Target, a LysR family transcriptional regulator from a Theionarchaea archaeon (possibly a single domain): MKACCKIWLESYDGKFILGEGTAQLLHAIEEKGSLSEAARLREISYAHAWRKIREIEKNLGTKVVKRRRGGKSGGSSFLTGEGKALLEEYEQLKKSVEAALQV

Starting minibinder, 75 residues: DEDEDEEEEIEKLRSLKKFGEGDVKIYVSKKVSSKTKKKILKLVIDSIFEALKDRLKKRPNLKVIIFVEIEDDDQ

A model of the two together, with the target as the first chain:
Amino acid sequence: MKACCKIWLESYDGKFILGEGTAQLLHAIEEKGSLSEAARLREISYAHAWRKIREIEKNLGTKVVKRRRGGKSGGSSFLTGEGKALLEEYEQLKKSVEAALQV
Amino acid sequence: DEDEDEEEEIEKLRSLKKFGEGDVKIYVSKKVSSKTKKKILKLVIDSIFEALKDRLKKRPNLKVIIFVEIEDDDQ
């Protein structure tokens, strides 16, 4: 018997917060310091990546990404403290579930 | 090729068998037909709940949705 999993986070009222796809986008932002480069790695447009981030922030009620203008590819982008905490929580949940599946 | 909306992916799970309430919901891909596989599934589900019970106390405003895929050799 083989077991694998997919994991998502929702707000208490059932609105989407984070899944593997958006977690990878946040990882790419933290690694590259650039939303445009992160979007390229995720094979989505800059506009789509930004809309997804804004939606997550609306559903969570706080900022997850902050920008600094003046960069060459649409400015610099970083995770906020809350964004980093959310991503770390998601990764720890994933690690815990994956460990539980090693039966 | 296409950008599948993760919200749509979660919506597709609602037709599946669900375990848990409140902060953790576990959906399972297929009905498990053998008694041995049912015992293993129960252990896996119990292990997931145990692994997560303390983590969600720190974020009571979040829910965890989990999809578990288990292959059944019957089909």

The binder's second strand paired with the target strand running from K2 to E10. Its first helix lay against target W8 and F16, and its second ran along target L93, S96 and V97. All structures, and all effects on binding, were computed rather than measured.

## Trial 1: I48→L and R55→T

In the binder's second helix, I48 rested on target V97, while R55 lay against L93 and hydrogen-bonded to Q92 and S96. According to the prediction, the substitutions made the binder worse at holding the target. L48 added target L101, but T55 only grazed L93. Threonine was probably too short to replace arginine's hydrogen bonds.

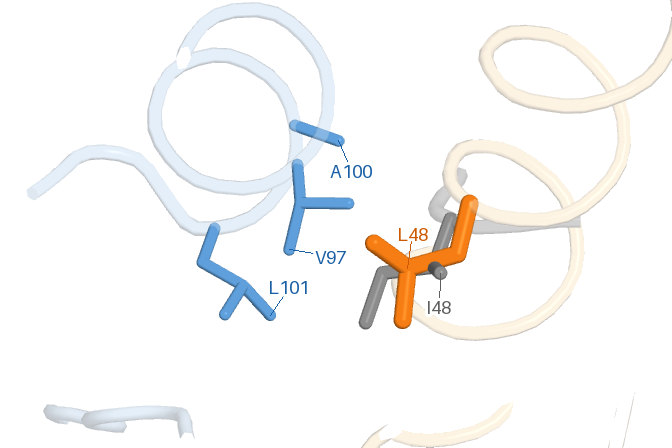
I48→L beside target V97, A100 and L101, with the old side chain gray, the new one orange and target residues blue. The close-ups each come from a single predicted structure, whose polar contacts are dashed; the description keeps to bonds found in a majority of the models.

## Trial 2: D5→T and E7→D

Near the binder's N-terminus, D5 formed a salt bridge with target K52, and E7 touched target F16 near the like-charged E55. The pair appeared detrimental to predicted binding. T5 found no stable partner and D7 hardly reached F16, so the lost charge pair was one plausible cost.

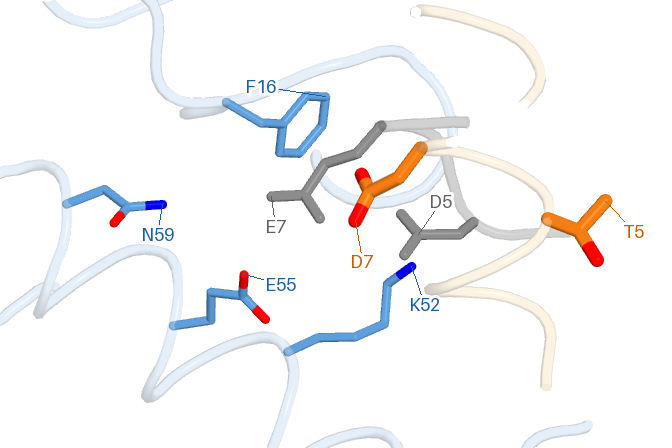
D5→T and E7→D with target F16, K52 and E55.

## Trial 3: D3→E and I70→H

Binder loop residue D3 had no lasting contact, whereas I70, late in the pairing strand, leaned on target M1. Once both substitutions were made, the modelled interaction was severely undermined. No reliable pose emerged, though polar histidine may have suited the methionine's neighbourhood poorly.

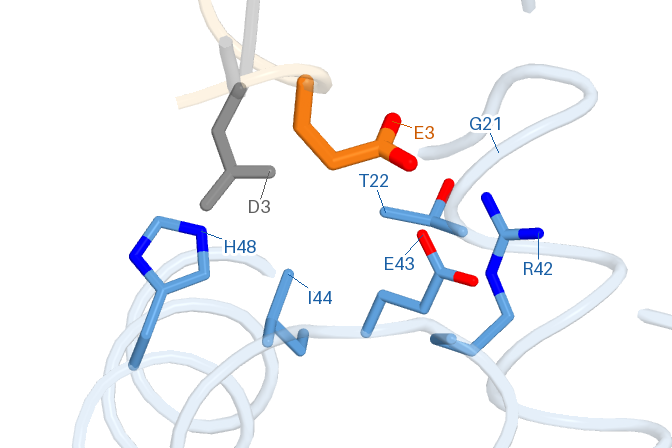
D3→E, overlaid on the starting pose, near target T22, I44 and H48.

## Trial 4: I10→A and I70→F

I10, in the binder's first helix, touched target W8 and F16, and I70 touched target M1. Engineered into the running best, these substitutions loosened predicted binding. F70 kept M1 and added target A3, but A10 lost F16. Alanine probably left the aromatic patch underfilled.

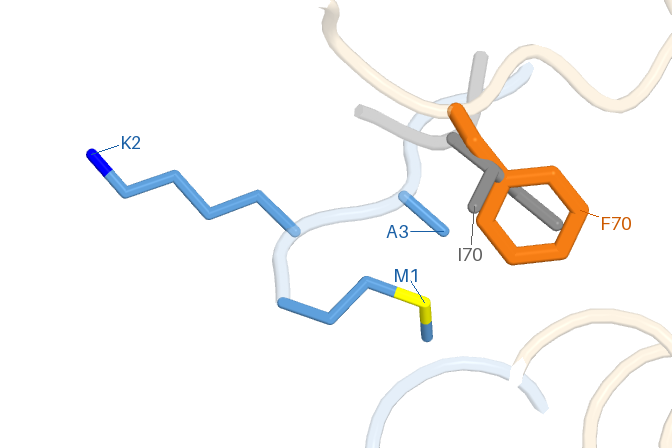
I70→F beside target M1, K2 and A3.

## Trial 5: E6→D and I66→A

Binder E6, in the first helix, touched target F16 and G19 and hydrogen-bonded along E20 to T22. On the pairing strand, I66 met target I7. With both substitutions in the sequence, predicted affinity was higher, and this became the running best. D6 kept only F16, A66 merely brushed the target strand, and binder V64 gained target L93. Less bulk might have eased the fit, but the contacts did not explain the gain.

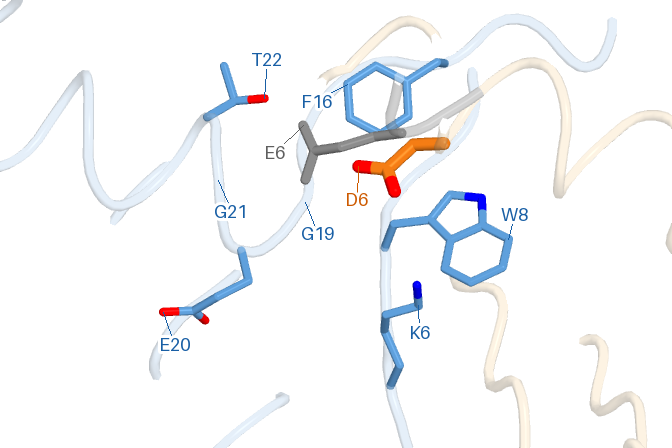
E6→D among target W8, F16 and G19 to T22.

## Trial 6: V68→T and E69→K

On the binder strand, V68 lightly touched target A3 to C5, and E69 paired with the backbone of target C4. The computed call was worse. K69 kept that pairing, while T68 touched target C5 and hydrogen-bonded to C4's backbone. Burying a hydroxyl, or placing lysine near target K6, could have been costly.

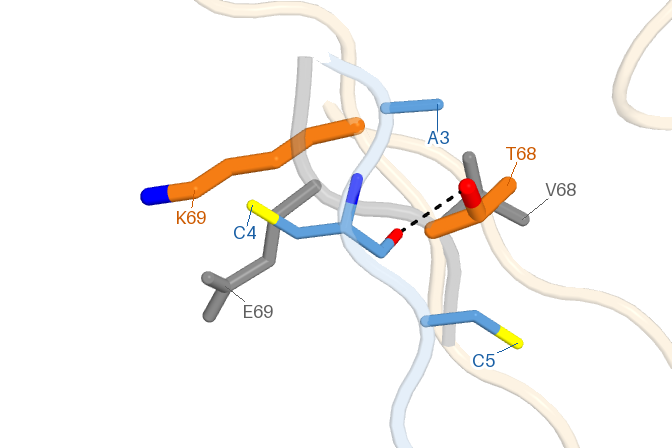
V68→T and E69→K opposite target A3, C4 and C5.

## Trial 7: E7→R and K63→G

Binder E7 sat near target E55, and K63 paired with target E10 through the backbone. According to the prediction, the variant was far worse at holding the target, with no dependable pose. Arginine should have relieved the charge repulsion, so glycine loosening the strand seemed the likelier cause.

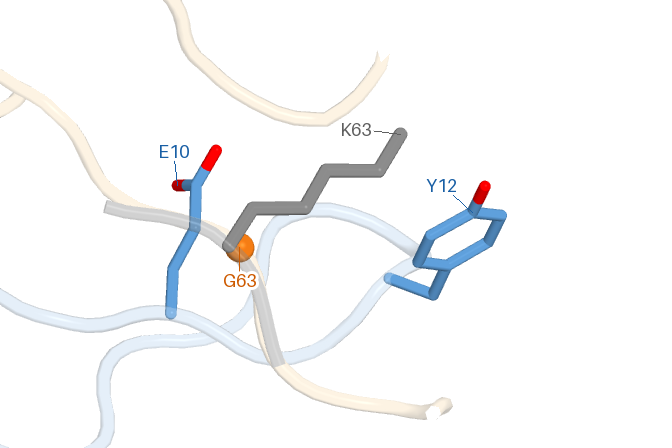
K63→G beside target E10 and Y12.

## Trial 8: E7→P and F67→Y

Binder E7 again faced target E55, while F67 paired with the backbone of target K6 and lay on W8. The substitutions appeared inconsequential for predicted binding, and the running best stayed. P7 made no regular contact, and Y67 reproduced both interactions, suggesting that the ring mattered more than its hydroxyl.

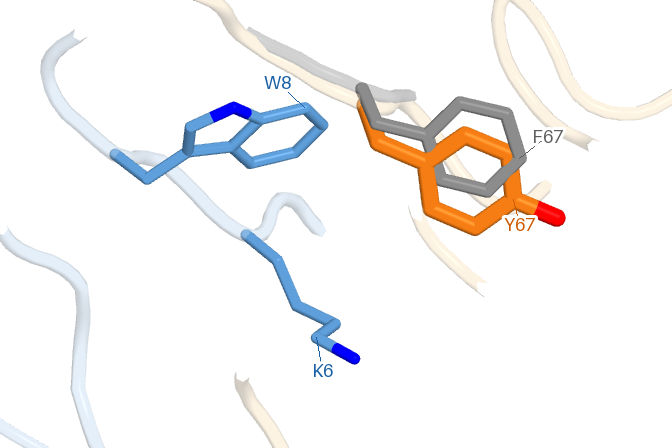
F67→Y with target K6 and W8.

## Trial 9: F67→W and E69→M

Binder F67 covered target W8, and both it and E69 made backbone bonds across the sheet. Once they were replaced, the modelled interaction was about as strong as in the running best, which was retained. W67 still covered W8, and M69 spread over target C4 to K6. This face apparently had room for larger side chains without rewarding them.

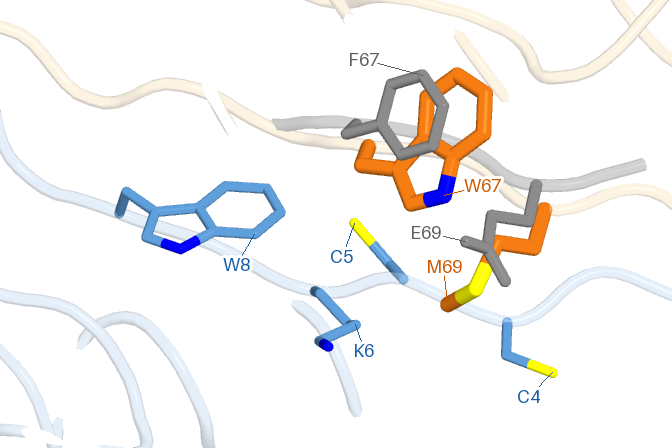
F67→W and E69→M over target C4, C5, K6 and W8.

## Trial 10: I48→Y and I70→L

Binder I48 now nestled among target C5, V97 and L101, with I70 on target M1. Introduced into the running best, the pair greatly loosened predicted binding and left no credible pose. Tyrosine may have overfilled the pocket, though leucine's weaker preference for strands could also have contributed.

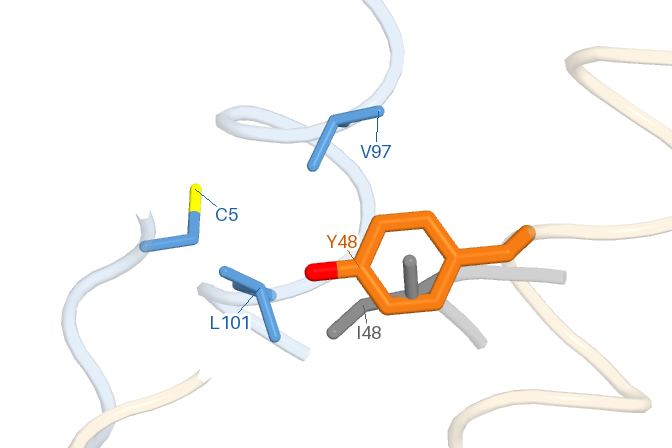
I48→Y with target C5, V97 and L101.

## Trial 11: E2→S and L56→K

Binder E2, in the opening loop, skimmed target H48 and K52, and L56, in the second helix, skimmed target L9, E89 and L93. With both replaced, predicted affinity was essentially unchanged, and neither substitution was kept. S2 brushed target E43 and I44, and K56 had no consistent partner. Both positions seemed peripheral.

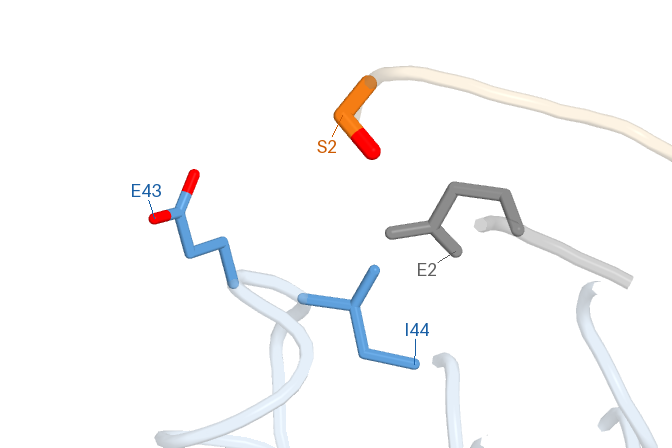
E2→S near target E43 and I44, with the previous binder overlaid on the new pose.

## Trial 12: N61→K and K63→I

At the entry to the binder strand, N61 and K63 made backbone hydrogen bonds to target Y12 and E10, respectively. The computed call was much worse. K61 formed a salt bridge with target E89 and I63 met target L93, but both backbone bonds vanished. The new side chains had apparently drawn this segment away from the sheet.

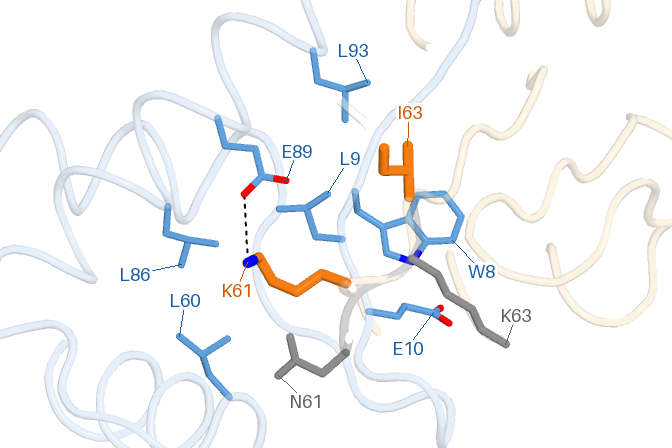
N61→K and K63→I with target E10, L86, E89 and L93.

## Trial 13: D3→L and R55→Q

Binder D3 now touched target T22 and K52, while R55 lay on target L93 and hydrogen-bonded to S96. According to the prediction, the substitutions weakened the binder's hold. Both new residues kept those contacts, and Q55 added a bond to L93's backbone. The contacts offered little explanation, although binder V64 lost target L93 and both substitutions removed a charge.

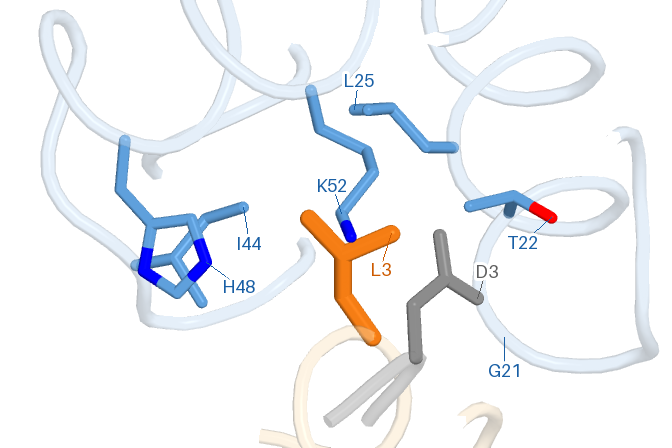
D3→L near target T22 and K52, with the previous binder overlaid on the new pose.

## Trial 14: E4→Q and I70→D

Binder loop residue E4 formed a salt bridge with target R51, and I70 rested on target M1. The pair appeared highly detrimental to predicted binding, and no pose could be trusted. A carboxylate at a hydrophobic contact was a likely liability, perhaps compounded by the lost salt bridge.

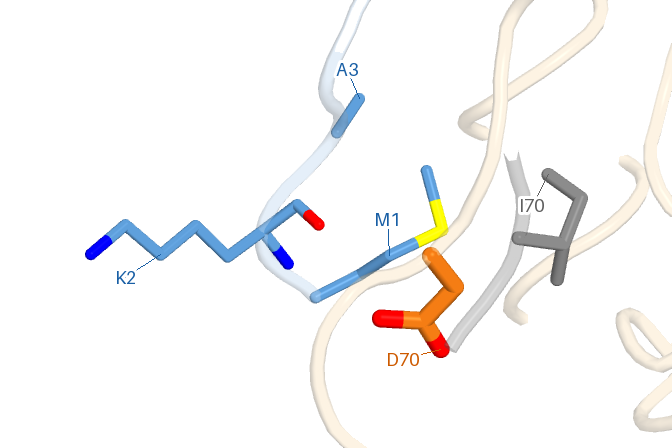
I70→D beside target M1, K2 and A3.

## Trial 15: I65→F and A66→V

Binder I65 paired with the backbone of target W8 and touched W8 and E10, while A66 just reached target C5 to I7. Once both were enlarged, the modelled interaction was undermined. F65 kept its contacts, and V66 gained a firmer hold on target I7 and V97. The contacts did not account for the decline, though extra bulk may have strained the fit.

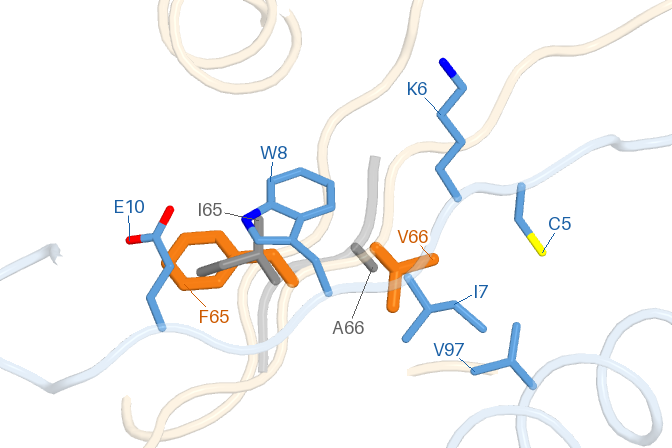
I65→F and A66→V with target I7, W8, E10 and V97.

## Trial 16: I40→R and E71→I

I40, in the binder's second helix, touched target M1, and E71 paired with the backbone of target K2. Engineered into the running best, the substitutions tightened predicted binding and were carried forward. R40 kept M1, reached target V103 and hydrogen-bonded to the backbones of L101 and V103. I71 kept its pairing and lay against target K2 and C4. Arginine plausibly capped the target helix while isoleucine steadied the strand, but their contributions could not be separated.

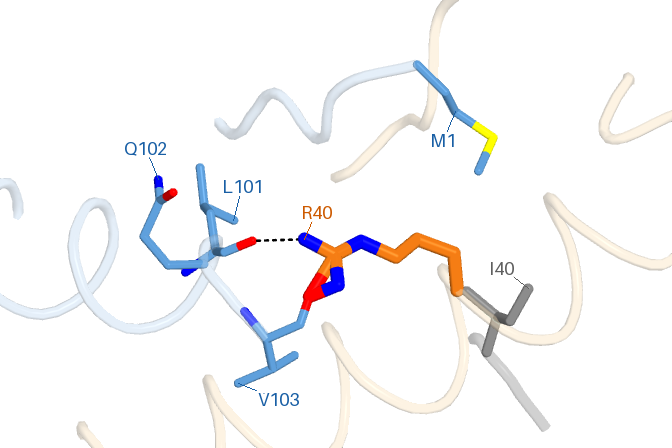
I40→R with target M1, L101, Q102 and V103.

## Trial 17: I10→A and I65→N

Binder I10 touched target W8 and F16, and I65 touched target W8 and E10. With these substitutions in place, predicted affinity was far lower. N65 kept its backbone pairing and hydrogen-bonded to target E10, but A10 lost F16, and binder D6 and E9 left target W8. Thinning the hydrophobic cover around that tryptophan probably outweighed the new bond.

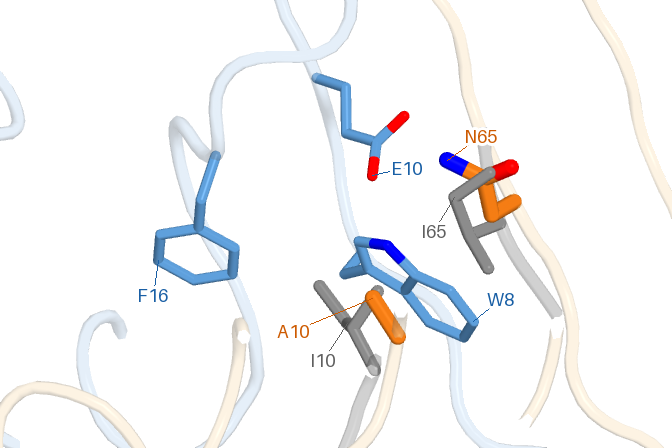
I10→A and I65→N around target W8, E10 and F16.

## What the target wants

The best design came from trial 16. It carried E6→D, I66→A, I40→R and E71→I, and was predicted to bind far better than the start.

Final sequence: DEDEDDEEEIEKLRSLKKFGEGDVKIYVSKKVSSKTKKKRLKLVIDSIFEALKDRLKKRPNLKVIAFVEIIDDDQ

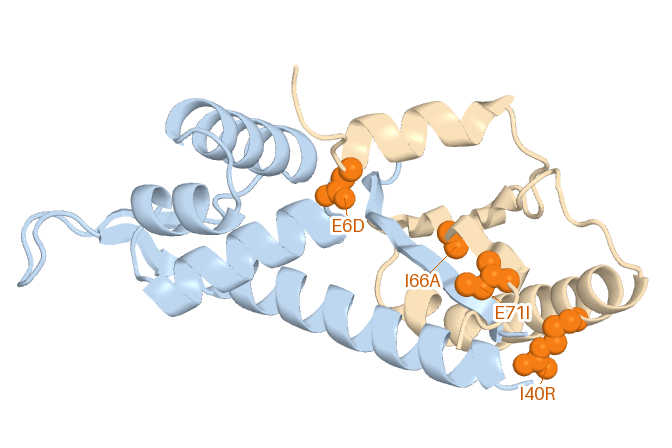
The final complex, with the target pale blue, the binder pale orange and side chains differing from the start as orange spheres.

Substitutions always came in pairs, so preferences at single positions remain inferences. The predictions favor an unbroken binder strand paired with target K2 to E10, with N61 and K63 at its entry, a small residue at 66, and isoleucine at 70 and 71. Around target W8 and F16 they favor isoleucine at binder 10 and 65 and an aromatic at 67, where all three rings tried were tolerated. Binder D6 also bordered this patch and, in the final model, hydrogen-bonded to target G21 and T22.

Along the target's last helix, the predictions favor binder I48 against V97 and L101, flanked by arginines at 55, over target L93, and at 40, reaching the backbone at the helix end. They argue against glycine or isoleucine at binder 63, alanine at 10, tyrosine at 48, shorter neutral residues at 55, and polar replacements at 65, 68 or 70.